# Fitting a minibinder to an ester cyclase

Oily side chains gain from being buried, while charged and polar ones pay for losing water unless they find a partner. The site on this ester cyclase from Pseudomonadota mixes both kinds, so a binder has to cover the grease without stranding a charge.

The target sequence: MPTLQDVYLACLDCLNRQAFDELGTFVDDTVEHNGRPFGLSGYRDMLVNDFADIPDLRFEADILVSDANRIAARLSFDCTPKAAFMGLPVNGRKVQFCEHVFYEFGHNKIRRVWSVIDKAAIEHPLG

The starting binder, 63 residues in three helices: RRFEEREFENGKEALSEYVRLVMLGELSEEEKDEAEEYILDKFPELAGILQILEAIIEIYLNR

Modelled complex:
């Protein structure tokens, strides 16, 4: 049987393939994100917007810790926001940052997500 | 005058104005929090992008 970490890594693979129509396999219909009741459609919309602004976004897990129904992850990103990204002069340059995230699972699906960007990991975001 | 009293046509317009005001130093910390809540309430699909922008802006302004 797949471990909870195996299920989560499959979810990250789903995101990295931008297979948003398969997201319901991994994310509960009532999912909450940082205390907000996004639901599956809201969670999907957020990810669609993330990839629209950062087309080379990839989710890569550096650290995974889990118990029976929870995962804590440190995710690393090395990606290229679009040149006119929200008026900031990012100039289509690569930025590196990390995300710290807790997940609560129910029935092998993500039900709650608590996410923050690790600001200390951002280096040379604007050159 | 207050960010949450503005009527934005879309979320990208709201984010662009938010970034402009922060870069100019026009918002107190309380006003930043209020603007964030407004954006998240009105344009929840931008939650991921907003977090990333805030981190990049903070680095730019503080370093």
């Amino acid at each position: 049987m797949p471990t909870l970490q195996d299920v989560y890594l499959a979810c990250l693979d789903c995101l990295n393939r931008q297979a948003f129509d398969e997201l319901g396999t991994f994310v509960d219909d009532t999912v909450e994100h940082n205390g907000r009741p996004f639901g599956l459609s809201g969670y999907r919309d957020m990810l669609v917007n993330d990839f629209a602004d950062i087309p080379d976004l990839r989710f890569e897990a550096d650290i995974l810790v889990s118990d029976a129904n929870r995962i804590a992850a440190r995710l690393s990103f090395d990606c290229t926001p679009k040149a006119a990204f929200m008026g900031l002069p990012v100039n289509g340059r690569k930025v590196q940052f990390c995300e710290h995230v807790f997940y609560e699972f129910g029935h092998n699906k993500i039900r709650r997500v608590w996410s923050v960007i690790d600001k200390a990991a951002i280096e040379h975001p604007l050159g | 005058r207050r960010f949450e009293e503005r009527e934005f046509e879309n979320g990208k317009e709201a984010l662009s104005e938010y970034v402009r005001l922060v870069m100019l130093g026009e918002l107190s910390e309380e006003e930043k929090d209020e603007a964030e809540e407004y954006i998240l309430d009105k344009f929840p699909e931008l939650a991921g992008i907003l977090q990333i922008l805030e981190a990049i802006i903070e680095i730019y302004l503080n370093r």

Every structure and effect here comes from comparing predicted complexes, and nothing is measured. Each mutant is built on the best design so far, the current lead.

## Helix 3 and the loop before it

Is Q51E predicted to weaken the interaction? Binder Q51 hydrogen-bonds to the backbone of target S115 and rests against I117. Yes, severely, and no reliable complex emerges. Glutamate keeps the shape but cannot donate a hydrogen bond, and its charge is probably costly to bury.

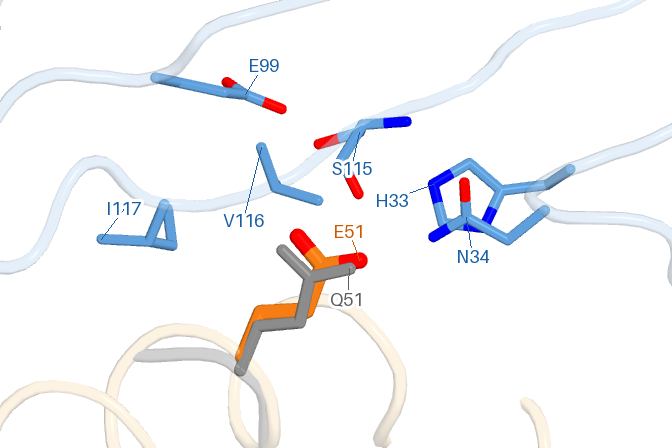
Q51E overlaid on the earlier pose near target S115 and I117, with the old side chain gray, the new one orange and target residues blue. These views use one predicted model apiece and draw its polar contacts as dashes; the text follows the consensus of the predictions, so the two can differ.

Does L46N/I59V outperform the current lead in the model? Binder L46 lies against target N49, and I59 against target I122 and P125. No, it falls far behind, with no dependable pose. Both swaps remove hydrophobic surface, and either could be responsible.

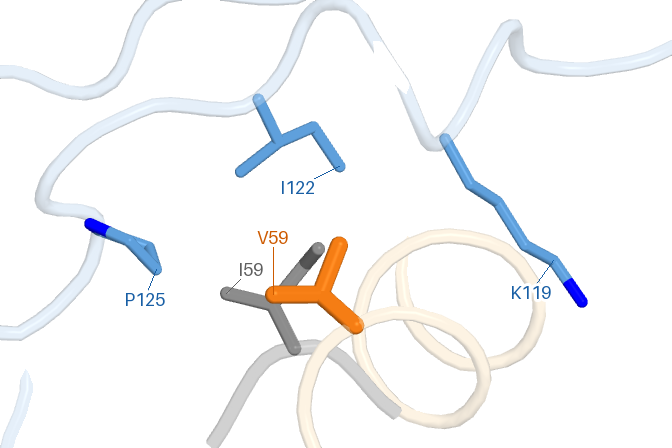
I59V overlaid on the earlier pose, near target I122 and P125.

Is predicted binding impaired by L46V/I56L? Alongside L46's contact with target N49, binder I56 grazes target L88, I122 and L126. Yes, badly, and the binder's placement becomes uncertain. Both swaps keep the side chains greasy, so shape may matter.

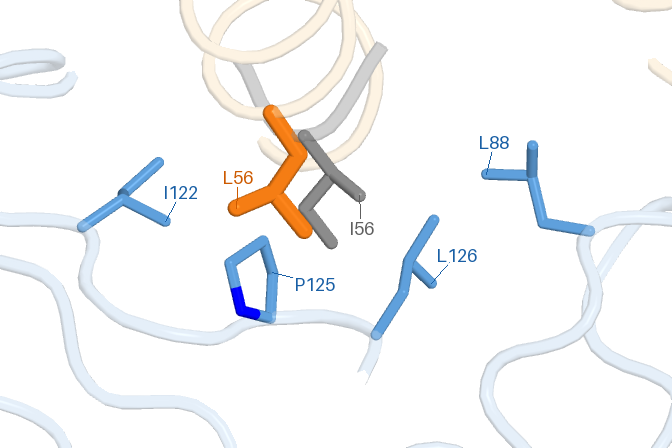
I56L overlaid on the earlier pose, among target L88, I122 and L126.

## Helices 1 and 3 around target M86

Is S16K expected to be a stronger binder? Binder S16, in helix 1, only brushes target M86. Yes, and it becomes the current lead. K16 now lies against M86, probably using its long hydrocarbon stem. Elsewhere, binder A47 reaches target M46, while binder E58 loses its salt bridge to target K119.

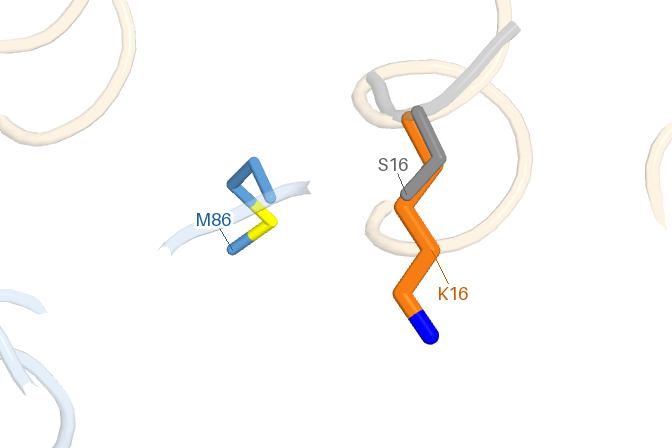
S16K beside target M86.

Is the computed effect of L46G/L53A/I57L/I59V positive, negative or null? In that order, the old residues touch target N49, F85 and M86, L88, and I122. Strongly negative, with no trustworthy pose. Much hydrophobic bulk disappears at once, and L46 again gives way to something smaller.

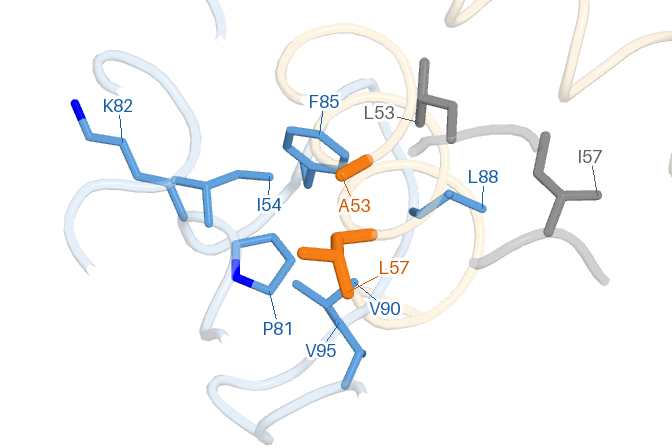
L53A and I57L overlaid on the earlier pose, near target F85 and L88.

Can K16S/E45P/L53A/I59V out-bind the current lead in the prediction? Binder K16 meets target M86, E45 meets target D45, and L53 and I59 sit as before. No, it ties, and the lead stays. S16 mostly lets go of M86, A53 keeps M86 but loses F85, and P45 and V59 retain their partners. Since L53A and I59V are tolerable here, suspicion for the earlier losses shifts toward position 46.

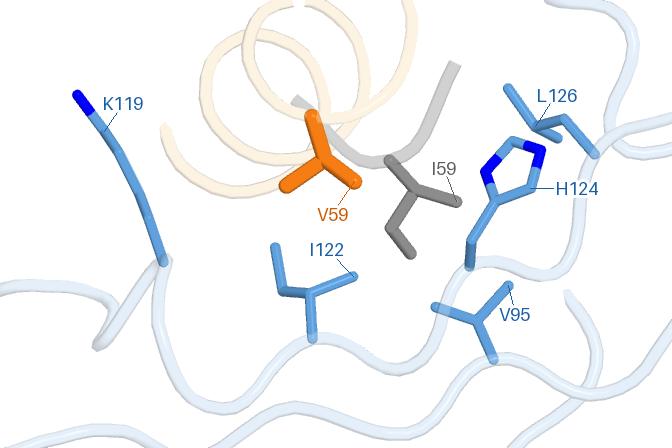
I59V near target K119 and I122.

## The far end of helix 3

Does E58D/Y60F weaken the modelled interaction? Binder E58 touches target I122, while Y60 lies on target P89 and V90 and hydrogen-bonds to the P89 backbone. Yes, it does. D58 only skims target K119, and F60 adds target L88 but lacks the hydroxyl for that bond. Binder Q51 also loses contacts with target S115 and I117, so the cost may be spread out.

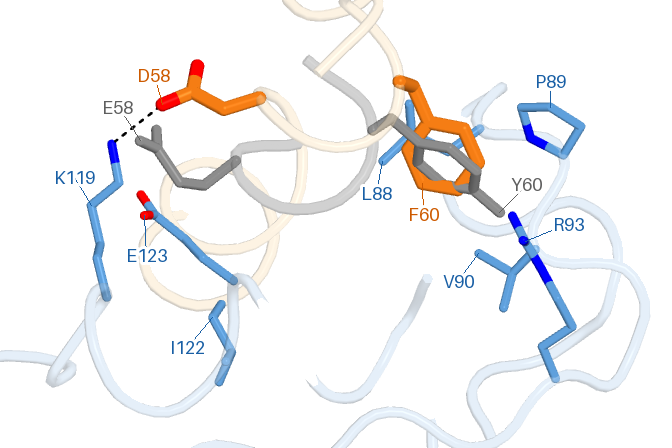
E58D and Y60F near target K119, I122 and P89.

Is A55Y predicted to outperform the current lead? Binder A55 sits against target F97. No, it does far worse, and the model cannot settle on a complex. A tyrosine ring probably has no room where a methyl group fits.

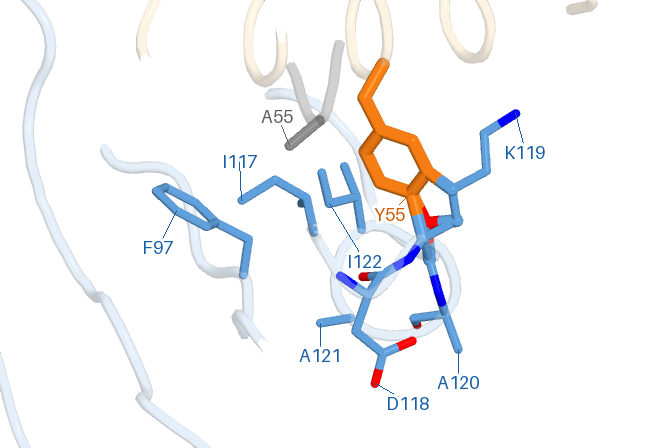
A55Y near target F97 and I117.

## Contacts across the binding face

Is computed binding impaired by V19Y/L40Y/P44G/Q51L? The first three old residues touch target L88, R36 and F38 respectively, and Q51 hydrogen-bonds to target S115. Yes, heavily, leaving no credible pose. Leucine cannot make those bonds, but the new rings or a floppier loop could also be to blame.

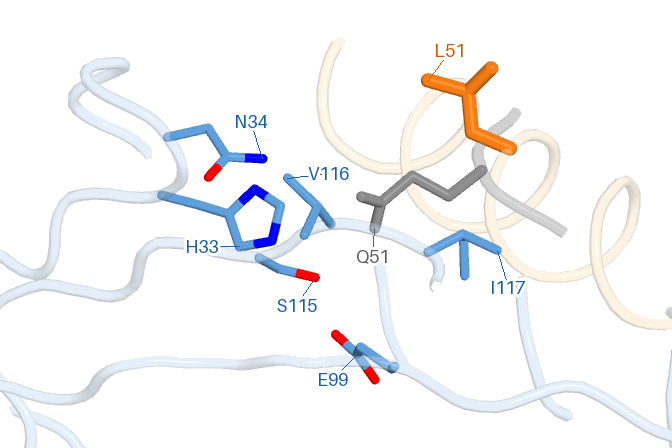
Q51L overlaid on the earlier pose, near target S115 and I117.

Is K12I/L40M/E45D/I59D a stronger binder in the model? Binder K12 forms a salt bridge with target D53 and touches M86, while L40, E45 and I59 meet target R36, D45 and I122. No, it is much weaker, with no reliable placement. Losing the bridge and setting a charge beside I122 are both plausible costs.

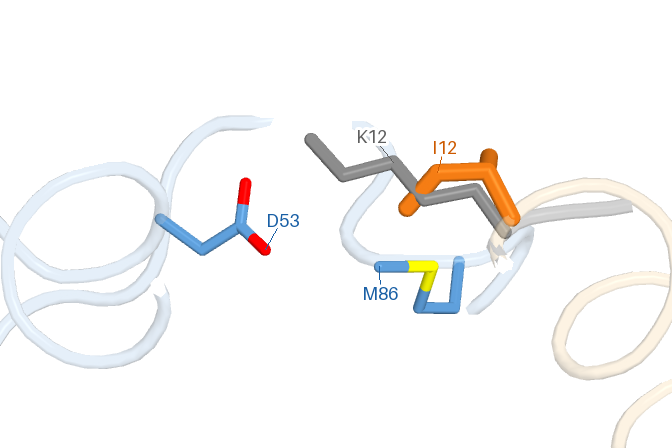
K12I overlaid on the earlier pose, beside target D53 and M86.

Which way does L15V move predicted affinity? Binder L15 leans on target M86. Down. V15 still reaches M86, and binder E58 even regains target K119, though binder A47 loses target M46. The contacts give no clear explanation, but the shorter valine may fit less snugly.

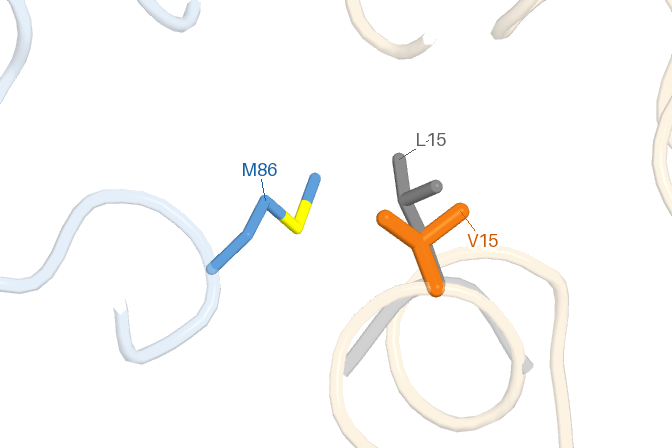
L15V beside target M86.

## The hydrophobic middle

Can A47F/I56M be expected to out-bind the current lead? Binder A47 touches target F38 and M46, and I56 nestles among target P81, F85, L88 and V95. No, it falls far short, without a convincing complex. The ring may crowd its site, or flexible methionine may fill the other poorly.

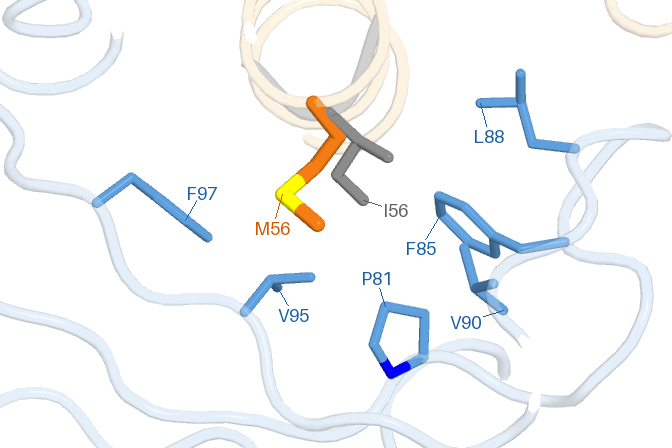
I56M overlaid on the earlier pose, among target P81, F85, L88 and V95.

Does K12E/I49Q/L53F/E58V weaken the predicted interaction? Binder K12 pairs with target D53, and I49 touches target N49, D50, D53 and F85, its backbone hydrogen-bonding to D50. Binder L53 covers target F85 and M86, and E58 meets target I122. Yes, drastically, and no dependable pose remains. Turning attraction to D53 into repulsion is one suspect among several.

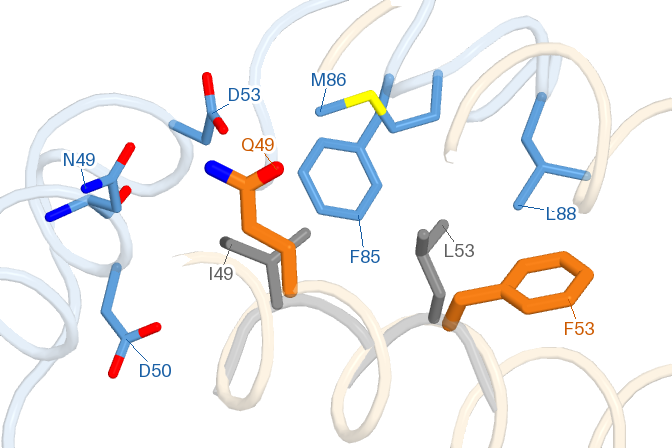
I49Q and L53F overlaid on the earlier pose, near target D50, F85 and M86.

Does L46F outperform the current lead in the model? Binder L46 still lies against target N49. No, they perform alike, and leucine stays. F46 keeps N49 and adds target M86. Together with the earlier mutants, this suggests the position suits a large hydrophobic residue.

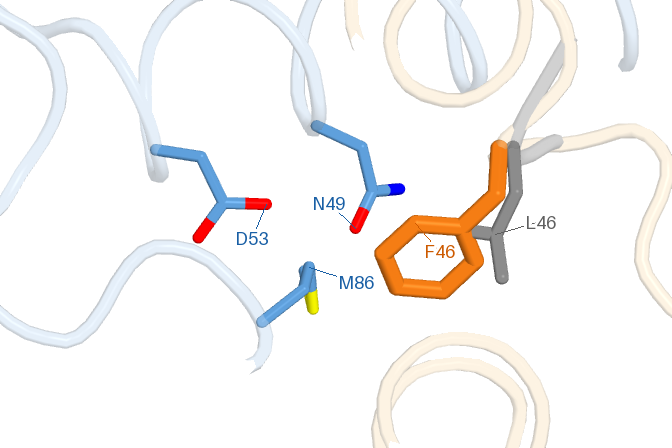
L46F near target N49 and M86.

Is predicted binding impaired by K12Q/D41N/I52M/A55D? Binder K12 and D41 form salt bridges with target D53 and R36. Binder I52 touches target I54, F85 and F97, and A55 also meets F97. Yes, severely, and the pose is unresolved. The swaps neutralize the binder's side of both bridges and put a charge by an aromatic ring, any of which could hurt.

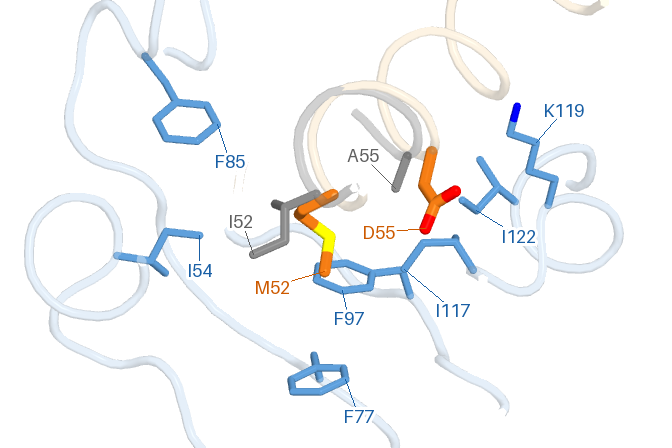
I52M and A55D overlaid on the earlier pose, near target F85 and F97.

## The edges of the interface

Is F43Y/I59A expected to bind more strongly? Binder F43 has no lasting target contact, and I59 touches target I122. Yes, and it becomes the current lead. Y43 also makes no lasting contact, while A59 meets target I122 and P125, and binder A55 reaches target I117. A smaller residue may let helix 3 settle closer, though neither swap is tested alone.

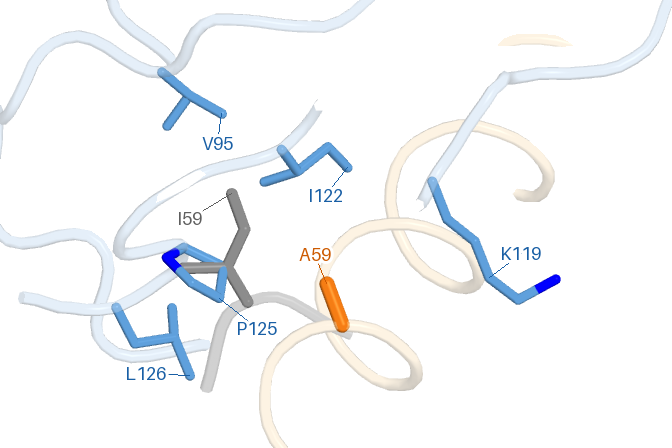
A59 in place of I59, near target I122 and P125.

Is the computed effect of Y60F alone positive, negative or null? In this lead, binder Y60 rests on target L126. Strongly negative. F60 holds no lasting contact, and binder I56 loses target P125. The hydroxyl seems to matter, although it has no hydrogen bond to the target in this lead, so the reason is unclear.

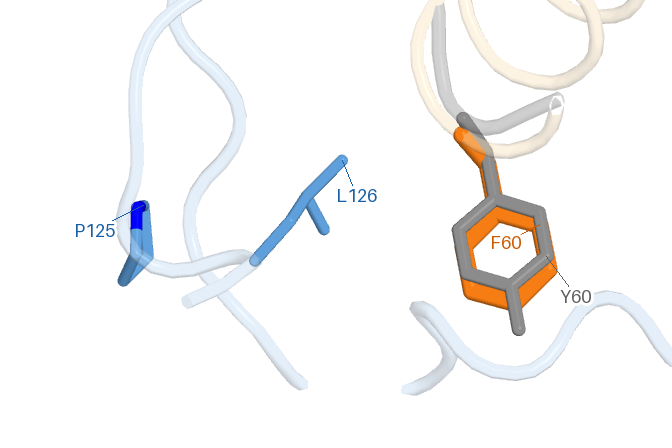
Y60F near target P125 and L126.

Can L24S/S28N/D33E/E37R out-bind the current lead in the prediction? Of these binder residues, only E37 steadily engages the target, through a salt bridge with R36. Yes, it can, and it takes over as lead. R37 merely grazes R36, the other three still make no lasting contact, and binder E54 gains a salt bridge with target K119. That bridge may help, but no single swap can be credited.

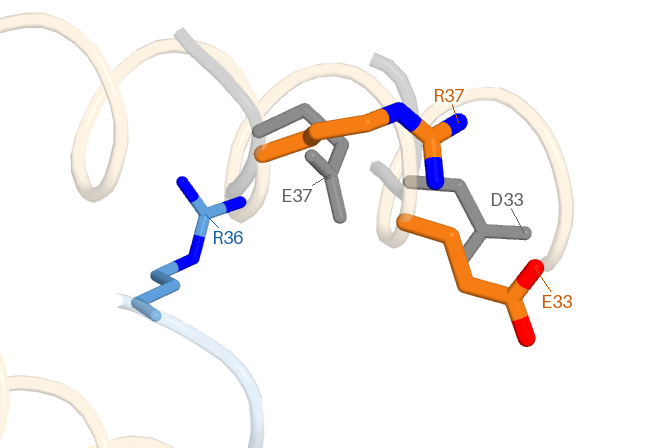
E37R and D33E near target R36.

Does I49R/Q51S weaken the modelled interaction? Binder I49 touches target D50, D53, I54 and F85, and Q51 hydrogen-bonds to target S115 and rests against I117. Yes, greatly, with no reliable complex. Despite the nearby acids, arginine may suit this partly oily spot poorly, and serine may be too short to reach S115.

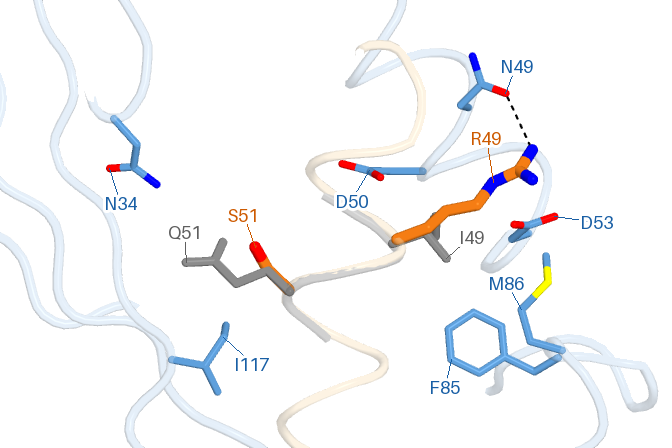
I49R and Q51S overlaid on the earlier pose, near target D50, F85 and I117.

## What this target wants

The best design carries S16K, F43Y/I59A and L24S/S28N/D33E/E37R. It is predicted to bind far better than the start, with a confidently modelled interface.

Its sequence: RRFEEREFENGKEALKEYVRLVMSGELNEEEKEEAERYILDKYPELAGILQILEAIIEAYLNR

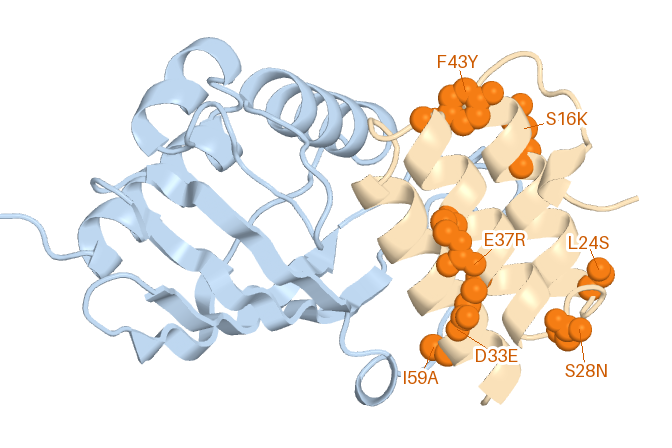
The final complex, with the target pale blue, the binder pale orange and side chains that differ from the start as orange spheres.

The predictions favor a hydrophobic face on helix 3, with binder I49, I52, L53, I56 and I57 covering the patch around target F85, L88 and F97. Helix 1 adds cover over target M86 and L88, with leucine preferred to valine at 15 and lysine to serine at 16. Binder position 46 appears to need hydrophobic bulk and 55 a small side chain, while the best design also has alanine at 47 and 59.

Among polar residues, the models favor keeping binder Q51 for target S115, and tyrosine at 60. Binder K12, D41 and E54 pair with target D53, R36 and K119, though none is tested alone, and the bridge from binder E37 appears dispensable. The clearest things to avoid are an acid at 51, a bulky ring at 55 and the loss of Y60's hydroxyl.